# Substitutions in a nanobody designed against CbiE

The target was precorrin-6y C5,15-methyltransferase (decarboxylating) subunit CbiE from Bacillota, or possibly one domain of it.

Target sequence: MNPVRGKLTIVGCGPGGREYLTVQAGLAVQKAELLCGPQFLLDLFPGAKTQRVVVGADAWQVVDLVGSKIEAYRVVLLVTGDPGLHSLAQPVIRLLGRDRVQIVPGISSTQLAFAHLALPWEQARFFSLHGVREELVPAILQQFSVAPVGALLCSPTWTPRRVLEQIADVAGYRTVHVLSDLGRSSEYRISGRVANLALWAQGSGRSLVILTED

Starting nanobody, numbered sequentially along the chain: EVQLVESGGGLVQPGGSLRLSCAASGFTVSSYNMAWFRQAPGKEREGVSGIFPDDGSIYYADSVKGRFTISSDNAKNTVYLQMNSLRPEDTAVYYCARKNKSSRRRSTEKAFDYWGKGTLVTVSS

A model of the two together, with the target as the first chain:
């Protein structure tokens, strides 16, 4: 999918290594007239001669910049992973409108986690504690704990250990996998039963907890 | 009737090694999930390593991976913790514990129902 004037093209860059970039992502960047993103994603494209603007995680900053530019320039916004999952893309799309956006997919952390486990995931349920108010967390964890296959994104306050401790009454005998920083040098994985793994599991708010059938 | 007796602690220089033993009586060690915990002065008790037959796994805290090795000798009914490349931050009282087979507790530490009295490890230059 090639960038066009009149739309913002949002490109998923995967977990952070050049080997995870899609060919389509590379082609989109080549055709961009303005390339926006955090510095570490811009660094994945060192040969690009396109004008570059560093943006952070603030959707208003991004929309203010691109709203004045997309009619005149082919604008690309770089995001980590896939734009459809836990991404700056969602608030940007909400503010601009779907008819003003094109998406180039990337490899999500969830997709990569199931690939590392060699598990099918077409029936998986997806949950996130990222940005969730504390009073809503118990209901999400209850739904997660009974899912036949579930993938849950942790948060800074809801670490893998805390999640496993919370679901142990319902899911204690189930097989669980904790995966963090997939595709990066700090990649971490541990597997076991929920009731056993809480004591040993580590990881930060960018960890995934995956419950499986056994 | 159930007892866990730790031994092998002592004073060691940084970079040194120690082997801790947990002699169990009143039950068969290979039938239970067994773990080593440690508690440094002023800190909460933390898990160090576990040997868990129910899921066939051996666990290590990230801070000790590659340096510590847990094992068991079923003939002697004993669990071991081989500690290599010791650091001052490994200084603690080390405890052996047995997990309750039917526990569904939210805190996994509270799932351990029998504890030894501990053996002191001091890593100091």
């Amino acid at each position: 999918m090639n960038p066009v004037r009149g739309k913002l093209t949002i490109v998923g860059c995967g977990p952070g290594g050049r080997e995870y970039l899609t060919v389509q992502a590379g082609l989109a960047v080549q055709k961009a007239e303005l390339l926006c993103g955090p510095q570490f994603l811009l660094d994945l494209f060192p040969g690009a001669k396109t004008q570059r603007v560093v943006v952070g995680a603030d959707a208003w900053q991004v929309v203010d910049l691109v709203g004045s530019k997309i009619e005149a320039y082919r604008v690309v916004l770089l995001v980590t992973g896939d734009p459809g999952l836990h991404s700056l893309a969602q608030p940007v799309i909400r503010l601009l409108g779907r008819d003003r956006v094109q998406i180039v997919p990337g490899i999500s952390s969830t997709q990569l986690a199931f690939a590392h486990l060699a598990l099918p995931w077409e029936q998986a349920r997806f949950f996130s504690l990222h940005g969730v108010r504390e009073e809503l967390v118990p209901a999400i964890l209850q739904q997660f704990s009974v899912a036949p296959v579930g993938a849950l994104l942790c948060s800074p306050t809801w670490t893998p250990r805390r999640v496993l401790e919370q679901i142990a009454d319902v899911a204690g005998y189930r097989t669980v996998h904790v995966l963090s920083d997939l595709g990066r040098s700090s990649e971490y994985r541990i597997s076991g039963r929920v009731a056993n793994l809480a004591l040993w599991a580590q990881g930060s708010g960018r960890s995934l907890v995956i419950l499986t059938e056994d | 009737e159930v007892q866990l007796v730790e031994s092998g602690g002592g004073l060691v220089q940084p970079g040194g090694s120690l082997r801790l033993s947990c002699a169990a009586s009143g039950f068969t060690v290979s039938s239970y999930n067994m773990a080593w915990f440690r508690q440094a002065p002023g800190k909460e008790r933390e898990g160090v390593s576990g040997i868990f037959p129910d899921d066939g796994s051996i666990y290590y805290a990230d801070s000790v991976k590659g340096r510590f090795t847990i094992s068991s000798d079923n003939a002697k009914n004993t669990v071991y913790l081989q500690m290599n490349s010791l650091r001052p931050e490994d200084t603690a009282v080390y405890y052996c514990a047995r997990k309750n087979k039917s526990s569904r507790r939210r805190s996994t530490e509270k799932a351990f129902d029998y504890w030894g009295k501990g053996t002191l490890v001091t890593v100091s230059s």

All structures and effects described here were computed, and none has been confirmed by experiment.

## 1. Ser57Gly and Tyr59Ala

The variant carrying Ser57Gly and Tyr59Ala in CDR2 was predicted to grip the target far less tightly than the starting design, which remained the reference. The binder's Tyr59 had rested against target Ile190, Asn196, Leu197 and Trp200, whereas Ser57 only grazed target Ser191. The variant could not be placed reliably. Losing the ring from a largely hydrophobic patch was the likelier cause, although the substitutions were not separated.

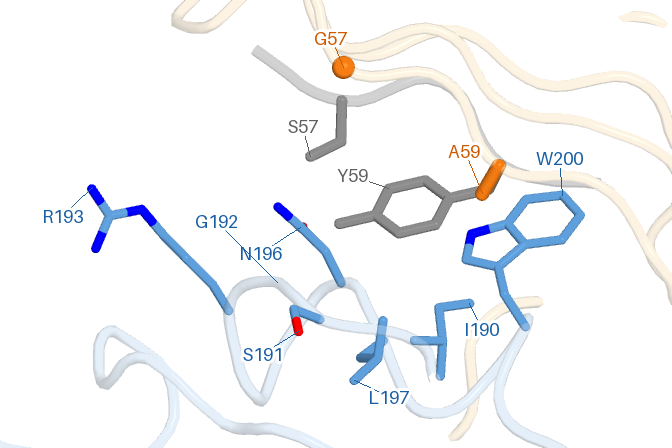
Ser57Gly and Tyr59Ala overlaid on the reference pose near target Ile190, Ser191, Asn196, Leu197 and Trp200, with old side chains gray, new ones orange and target residues blue. Each close-up shows one of several predicted models, with close polar atoms joined by dashes; the text counts only contacts that most of the models share.

## 2. Thr108Tyr

Thr108Tyr in CDR3 gave a weaker predicted binder than the reference. The threonine had made only marginal contact with target Glu165, and the variant's pose was uncertain. A large aromatic side chain may have been hard to accommodate there.

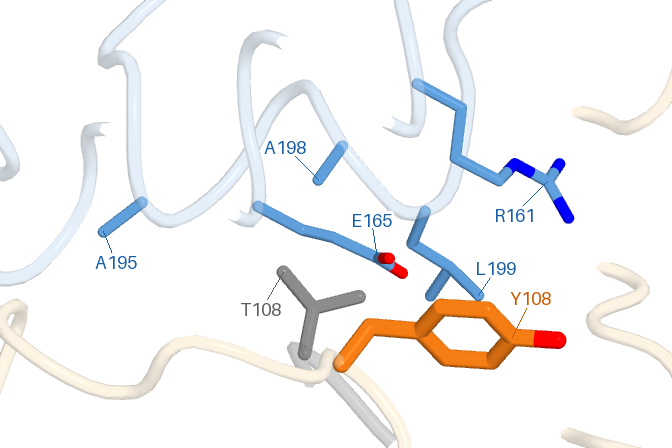
Thr108Tyr with target Arg161, Glu165, Ala195, Ala198 and Leu199.

## 3. Phe52Leu and Tyr59Gly

With Phe52Leu and Tyr59Gly in CDR2, expected affinity fell sharply. Both original rings had lain against target Asn196 and Trp200, and no dependable pose emerged without them. Leucine lacks a flat aromatic face and glycine has no side chain, so either could have left Trp200 poorly covered.

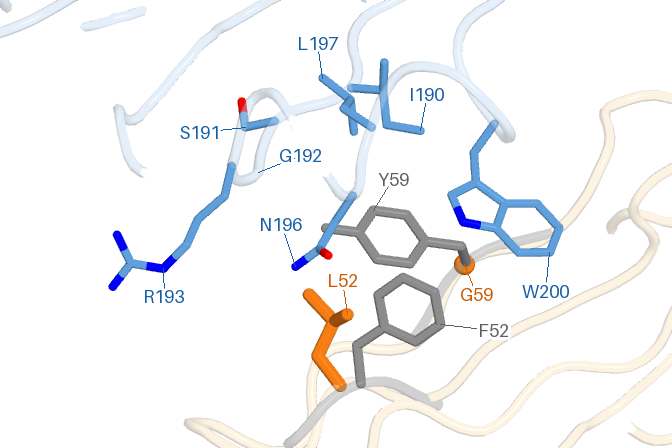
Phe52Leu and Tyr59Gly overlaid on the reference pose near target Ile190, Asn196, Leu197 and Trp200.

## 4. Asn33Arg

Asn33Arg in CDR1 was evaluated next, and the result was a much looser predicted binder. The binder's Asn33 had formed a hydrogen bond with target Asn196, while the variant had no well-defined binding mode. A long, charged arginine was probably a poor substitute for the compact amide.

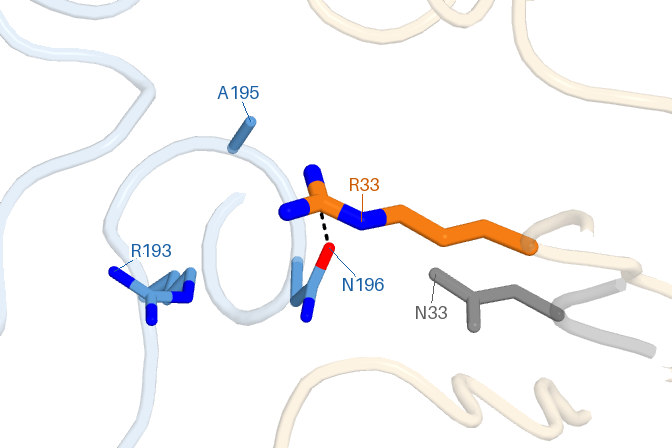
Asn33Arg with target Arg193, Ala195 and Asn196.

## 5. Asn33Ala

Relative to the reference, Asn33Ala weakened the modelled association, though less severely than arginine had. The pose was again unresolved. Alanine cannot make the side-chain hydrogen bond to target Asn196, which suggested that the amide was useful at this stage and that arginine's bulk or charge had added a further cost.

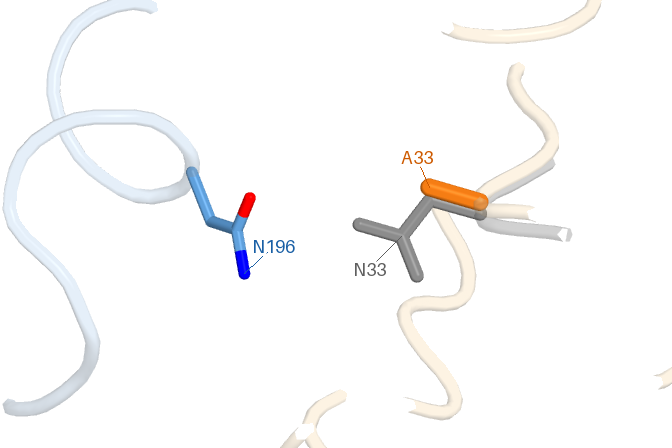
Asn33Ala with target Asn196.

## 6. Tyr59Phe and Arg105His

The form with Tyr59Phe in CDR2 and Arg105His in CDR3 was predicted to hold the target less tightly. It could not be positioned with confidence. Phenylalanine kept the ring that had covered target Ile190, Leu197 and Trp200 but lacked the hydroxyl. Histidine replaced an arginine that brushed target Ala168 and Asp169 with a shorter, mostly neutral group. Either change could have been responsible.

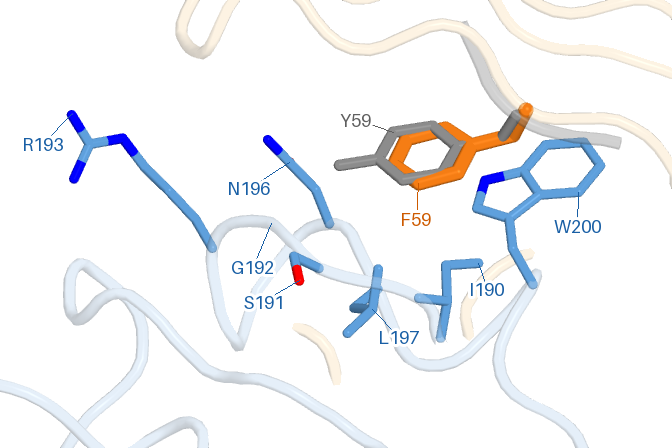
Tyr59Phe with target Ile190, Ser191, Asn196, Leu197 and Trp200.

## 7. Thr108Gly

Thr108Gly produced a stronger predicted binder and became the reference. Whereas the threonine had grazed target Glu165, the glycine lightly touched Ala195, Ala198 and Leu199 on a target helix. Such faint contacts explained little by themselves. Together with the tyrosine result, they suggested that a small, flexible residue let CDR3 settle against this helix.

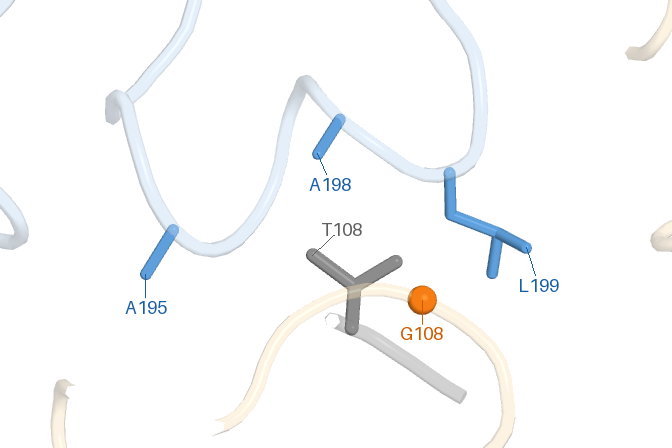
Thr108Gly with target Ala195, Ala198 and Leu199.

## 8. Ala35Met and Phe52Ser

When Ala35Met in CDR1 was combined with Phe52Ser in CDR2, predicted affinity dropped steeply. In the reference, the binder's Ala35 just reached target Trp200, and Phe52 lay against Asn196 and Trp200. No reliable complex was obtained for the variant. Serine removed the aromatic surface and methionine may have crowded the tryptophan, but their effects could not be distinguished.

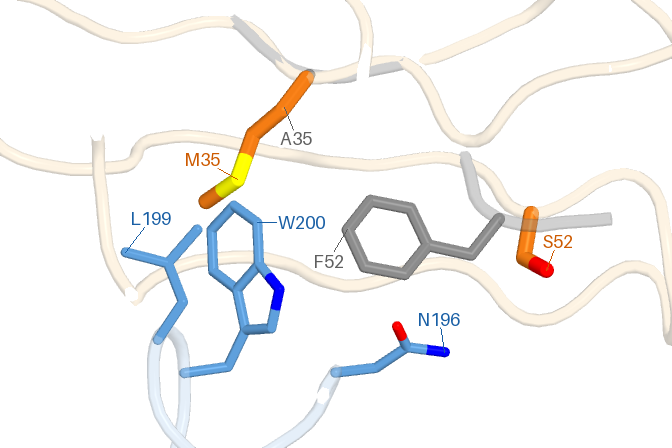
Ala35Met and Phe52Ser overlaid on the reference pose near target Asn196, Leu199 and Trp200.

## 9. Asp54Asn

The Asp54Asn variant, altered in CDR2, was computed to be a far looser binder than the reference. The aspartate had hydrogen-bonded to target Asn196, and the variant's placement was uncertain. Asparagine is nearly the same size, but it is neutral and exchanges an acceptor oxygen for a donor group. The carboxylate itself therefore appeared to matter.

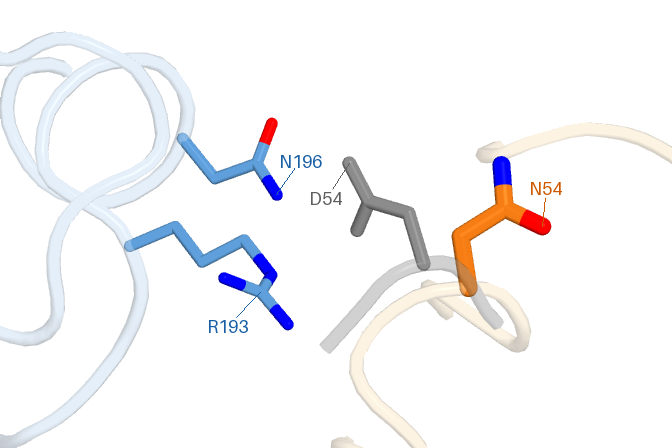
Asp54Asn with target Arg193 and Asn196.

## 10. Ser107Thr and Gly108Leu

Compared with the reference, Ser107Thr and Gly108Leu in CDR3 greatly weakened the predicted association. Both original residues had skimmed target Ala195 and Ala198, with Ser107 also near Glu165 and Gly108 near Leu199. The variant yielded no convincing pose. Both replacements added branched bulk, consistent with limited room beside the helix, although neither was tested alone.

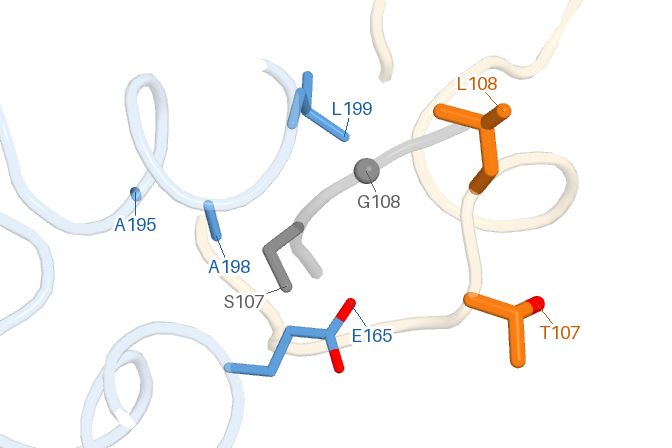
Ser107Thr and Gly108Leu with target Glu165, Ala195, Ala198 and Leu199.

## 11. Arg105Asn

The Arg105Asn form was predicted to grip the target about as tightly as the reference, and it was not carried forward. The arginine had rested on target Asp169. The asparagine kept that contact, hydrogen-bonded to the Asp169 backbone and reached target Tyr173. Meanwhile, the binder's Lys99 lost its hydrogen bond to the backbone of target Ala195, so gains and losses may have cancelled.

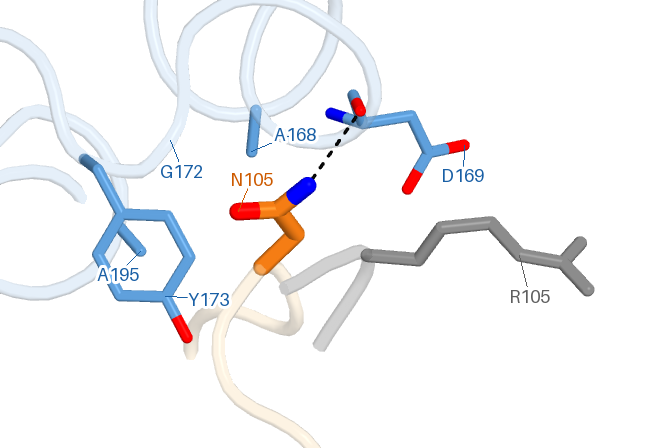
Arg105Asn with target Ala168, Asp169, Gly172 and Tyr173.

## 12. Lys99Glu and Ser107Ala

Lys99Glu with Ser107Ala, both in CDR3, gave a stronger predicted binder, which became the reference. The lysine had hydrogen-bonded to target Asn196 and the Ala195 backbone, whereas the glutamate made no persistent target contact. At binder position 107, serine's light touches gave way to firmer packing of alanine against target Glu165. A small nonpolar group may have suited that spot, but the contacts did not fully explain the gain, and neither substitution could be credited alone.

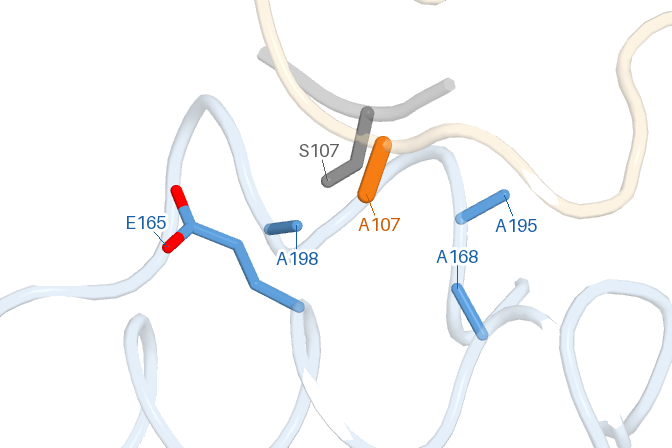
Ser107Ala with target Glu165, Ala168, Ala195 and Ala198.

## 13. Phe52Tyr

With Phe52Tyr, expected affinity increased, and the substitution was retained. The tyrosine preserved the ring's packing against target Asn196 and Trp200 and added a hydrogen bond to Trp200. The binder's Asn33 and Asp55 lost their hydrogen bonds to target Asn196. The new polar contact, made without sacrificing the ring, apparently outweighed those losses.

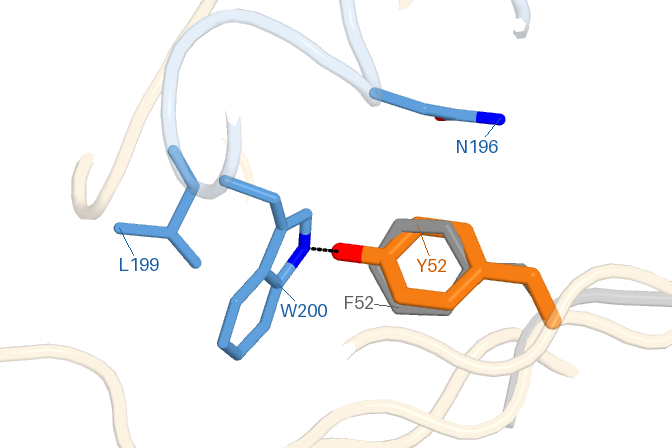
Phe52Tyr with target Asn196, Leu199 and Trp200.

## 14. Arg104Tyr and Glu109Ile

Arg104Tyr and Glu109Ile in CDR3 were evaluated together and gave a tighter predicted binder, the new reference. Arg104 had touched target Tyr173 in the starting design but by now had no stable contact. The tyrosine lay against target Gly172, Tyr173, Arg193 and Ala195, and the binder's Ala107 gained packing on Ala195. Position 109 only grazed target Leu199 before and after. The ring's broad contact was the more plausible source of the gain, although no variant isolated it.

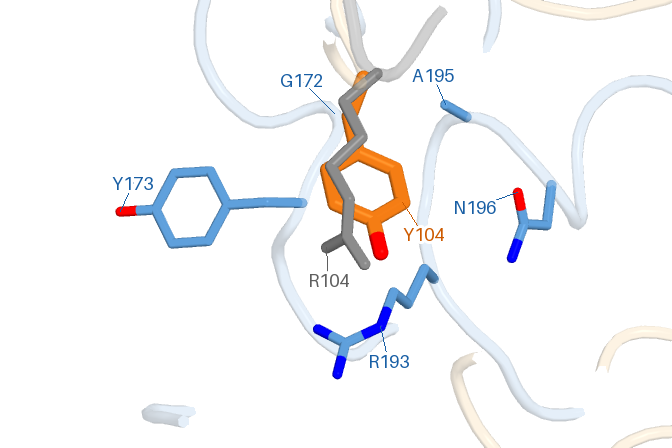
Arg104Tyr with target Gly172, Tyr173, Arg193 and Ala195.

## 15. Tyr52Trp

Relative to the reference, Tyr52Trp greatly weakened the modelled association. The tryptophan still met target Asn196 but lost both the packing and the hydrogen bond with target Trp200. Elsewhere in the binder, Asp54 lost its hydrogen bond to Asn196, and Tyr59 lost one to the backbone of target Ser191. Arg105 gained a bond to the backbone of target Asp169. The larger ring probably disturbed the fit of CDR2.

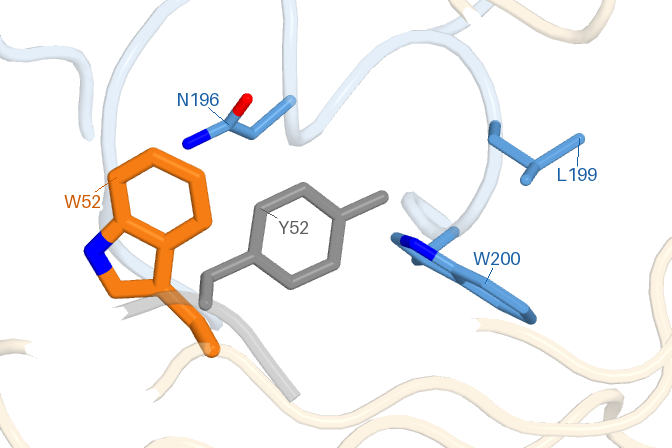
Tyr52Trp with target Asn196, Leu199 and Trp200.

## Final design and what the target favors

The best design was variant 14, which carried Phe52Tyr, Lys99Glu, Arg104Tyr, Ser107Ala, Thr108Gly and Glu109Ile. It was predicted to bind far better than the starting nanobody, with moderate confidence in the modelled interface.

Final sequence: EVQLVESGGGLVQPGGSLRLSCAASGFTVSSYNMAWFRQAPGKEREGVSGIYPDDGSIYYADSVKGRFTISSDNAKNTVYLQMNSLRPEDTAVYYCARENKSSYRRAGIKAFDYWGKGTLVTVSS

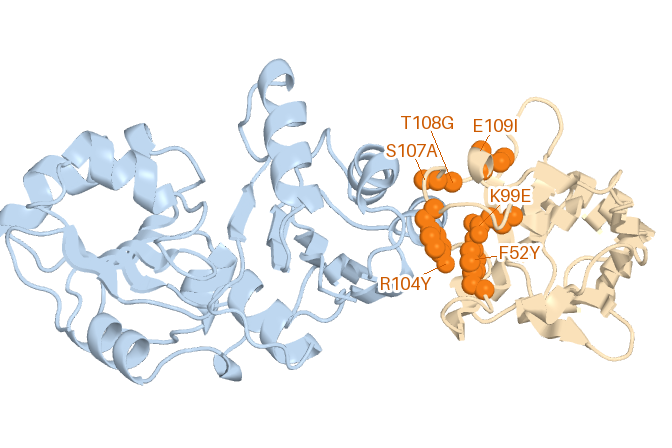
The final complex, with the target pale blue, the binder pale orange and side chains that differ from the start shown as orange spheres.

The predictions favored aromatic cover from CDR2 over the target helix spanning Ala195 to Trp200 and the neighboring strand. Tyrosine was best at binder position 52, where it both packed against and hydrogen-bonded to target Trp200. The binder's Tyr59 covered target Ile190, Leu197 and Trp200 and bonded to the Ser191 backbone. Binder position 54 favored aspartate facing target Asn196, while Asp55 bonded to the backbone of target Arg193. Framework residues Phe37 and Asp62 rested on target Leu199 and Gln202, respectively, but were never varied.

In CDR3, the favored design placed a tyrosine at 104 beside target Tyr173 and Arg193, with small residues, alanine at 107 and glycine at 108, close to the target helices. The binder's Arg105 formed a salt bridge with target Asp169, although asparagine had performed comparably in an earlier background.

The predictions argued against tryptophan at binder position 52, neutralizing Asp54, replacing Asn33 with arginine or alanine, and adding bulk at 108. Every variant that removed the ring at 52 or 59 also fared much worse, although each carried a second substitution.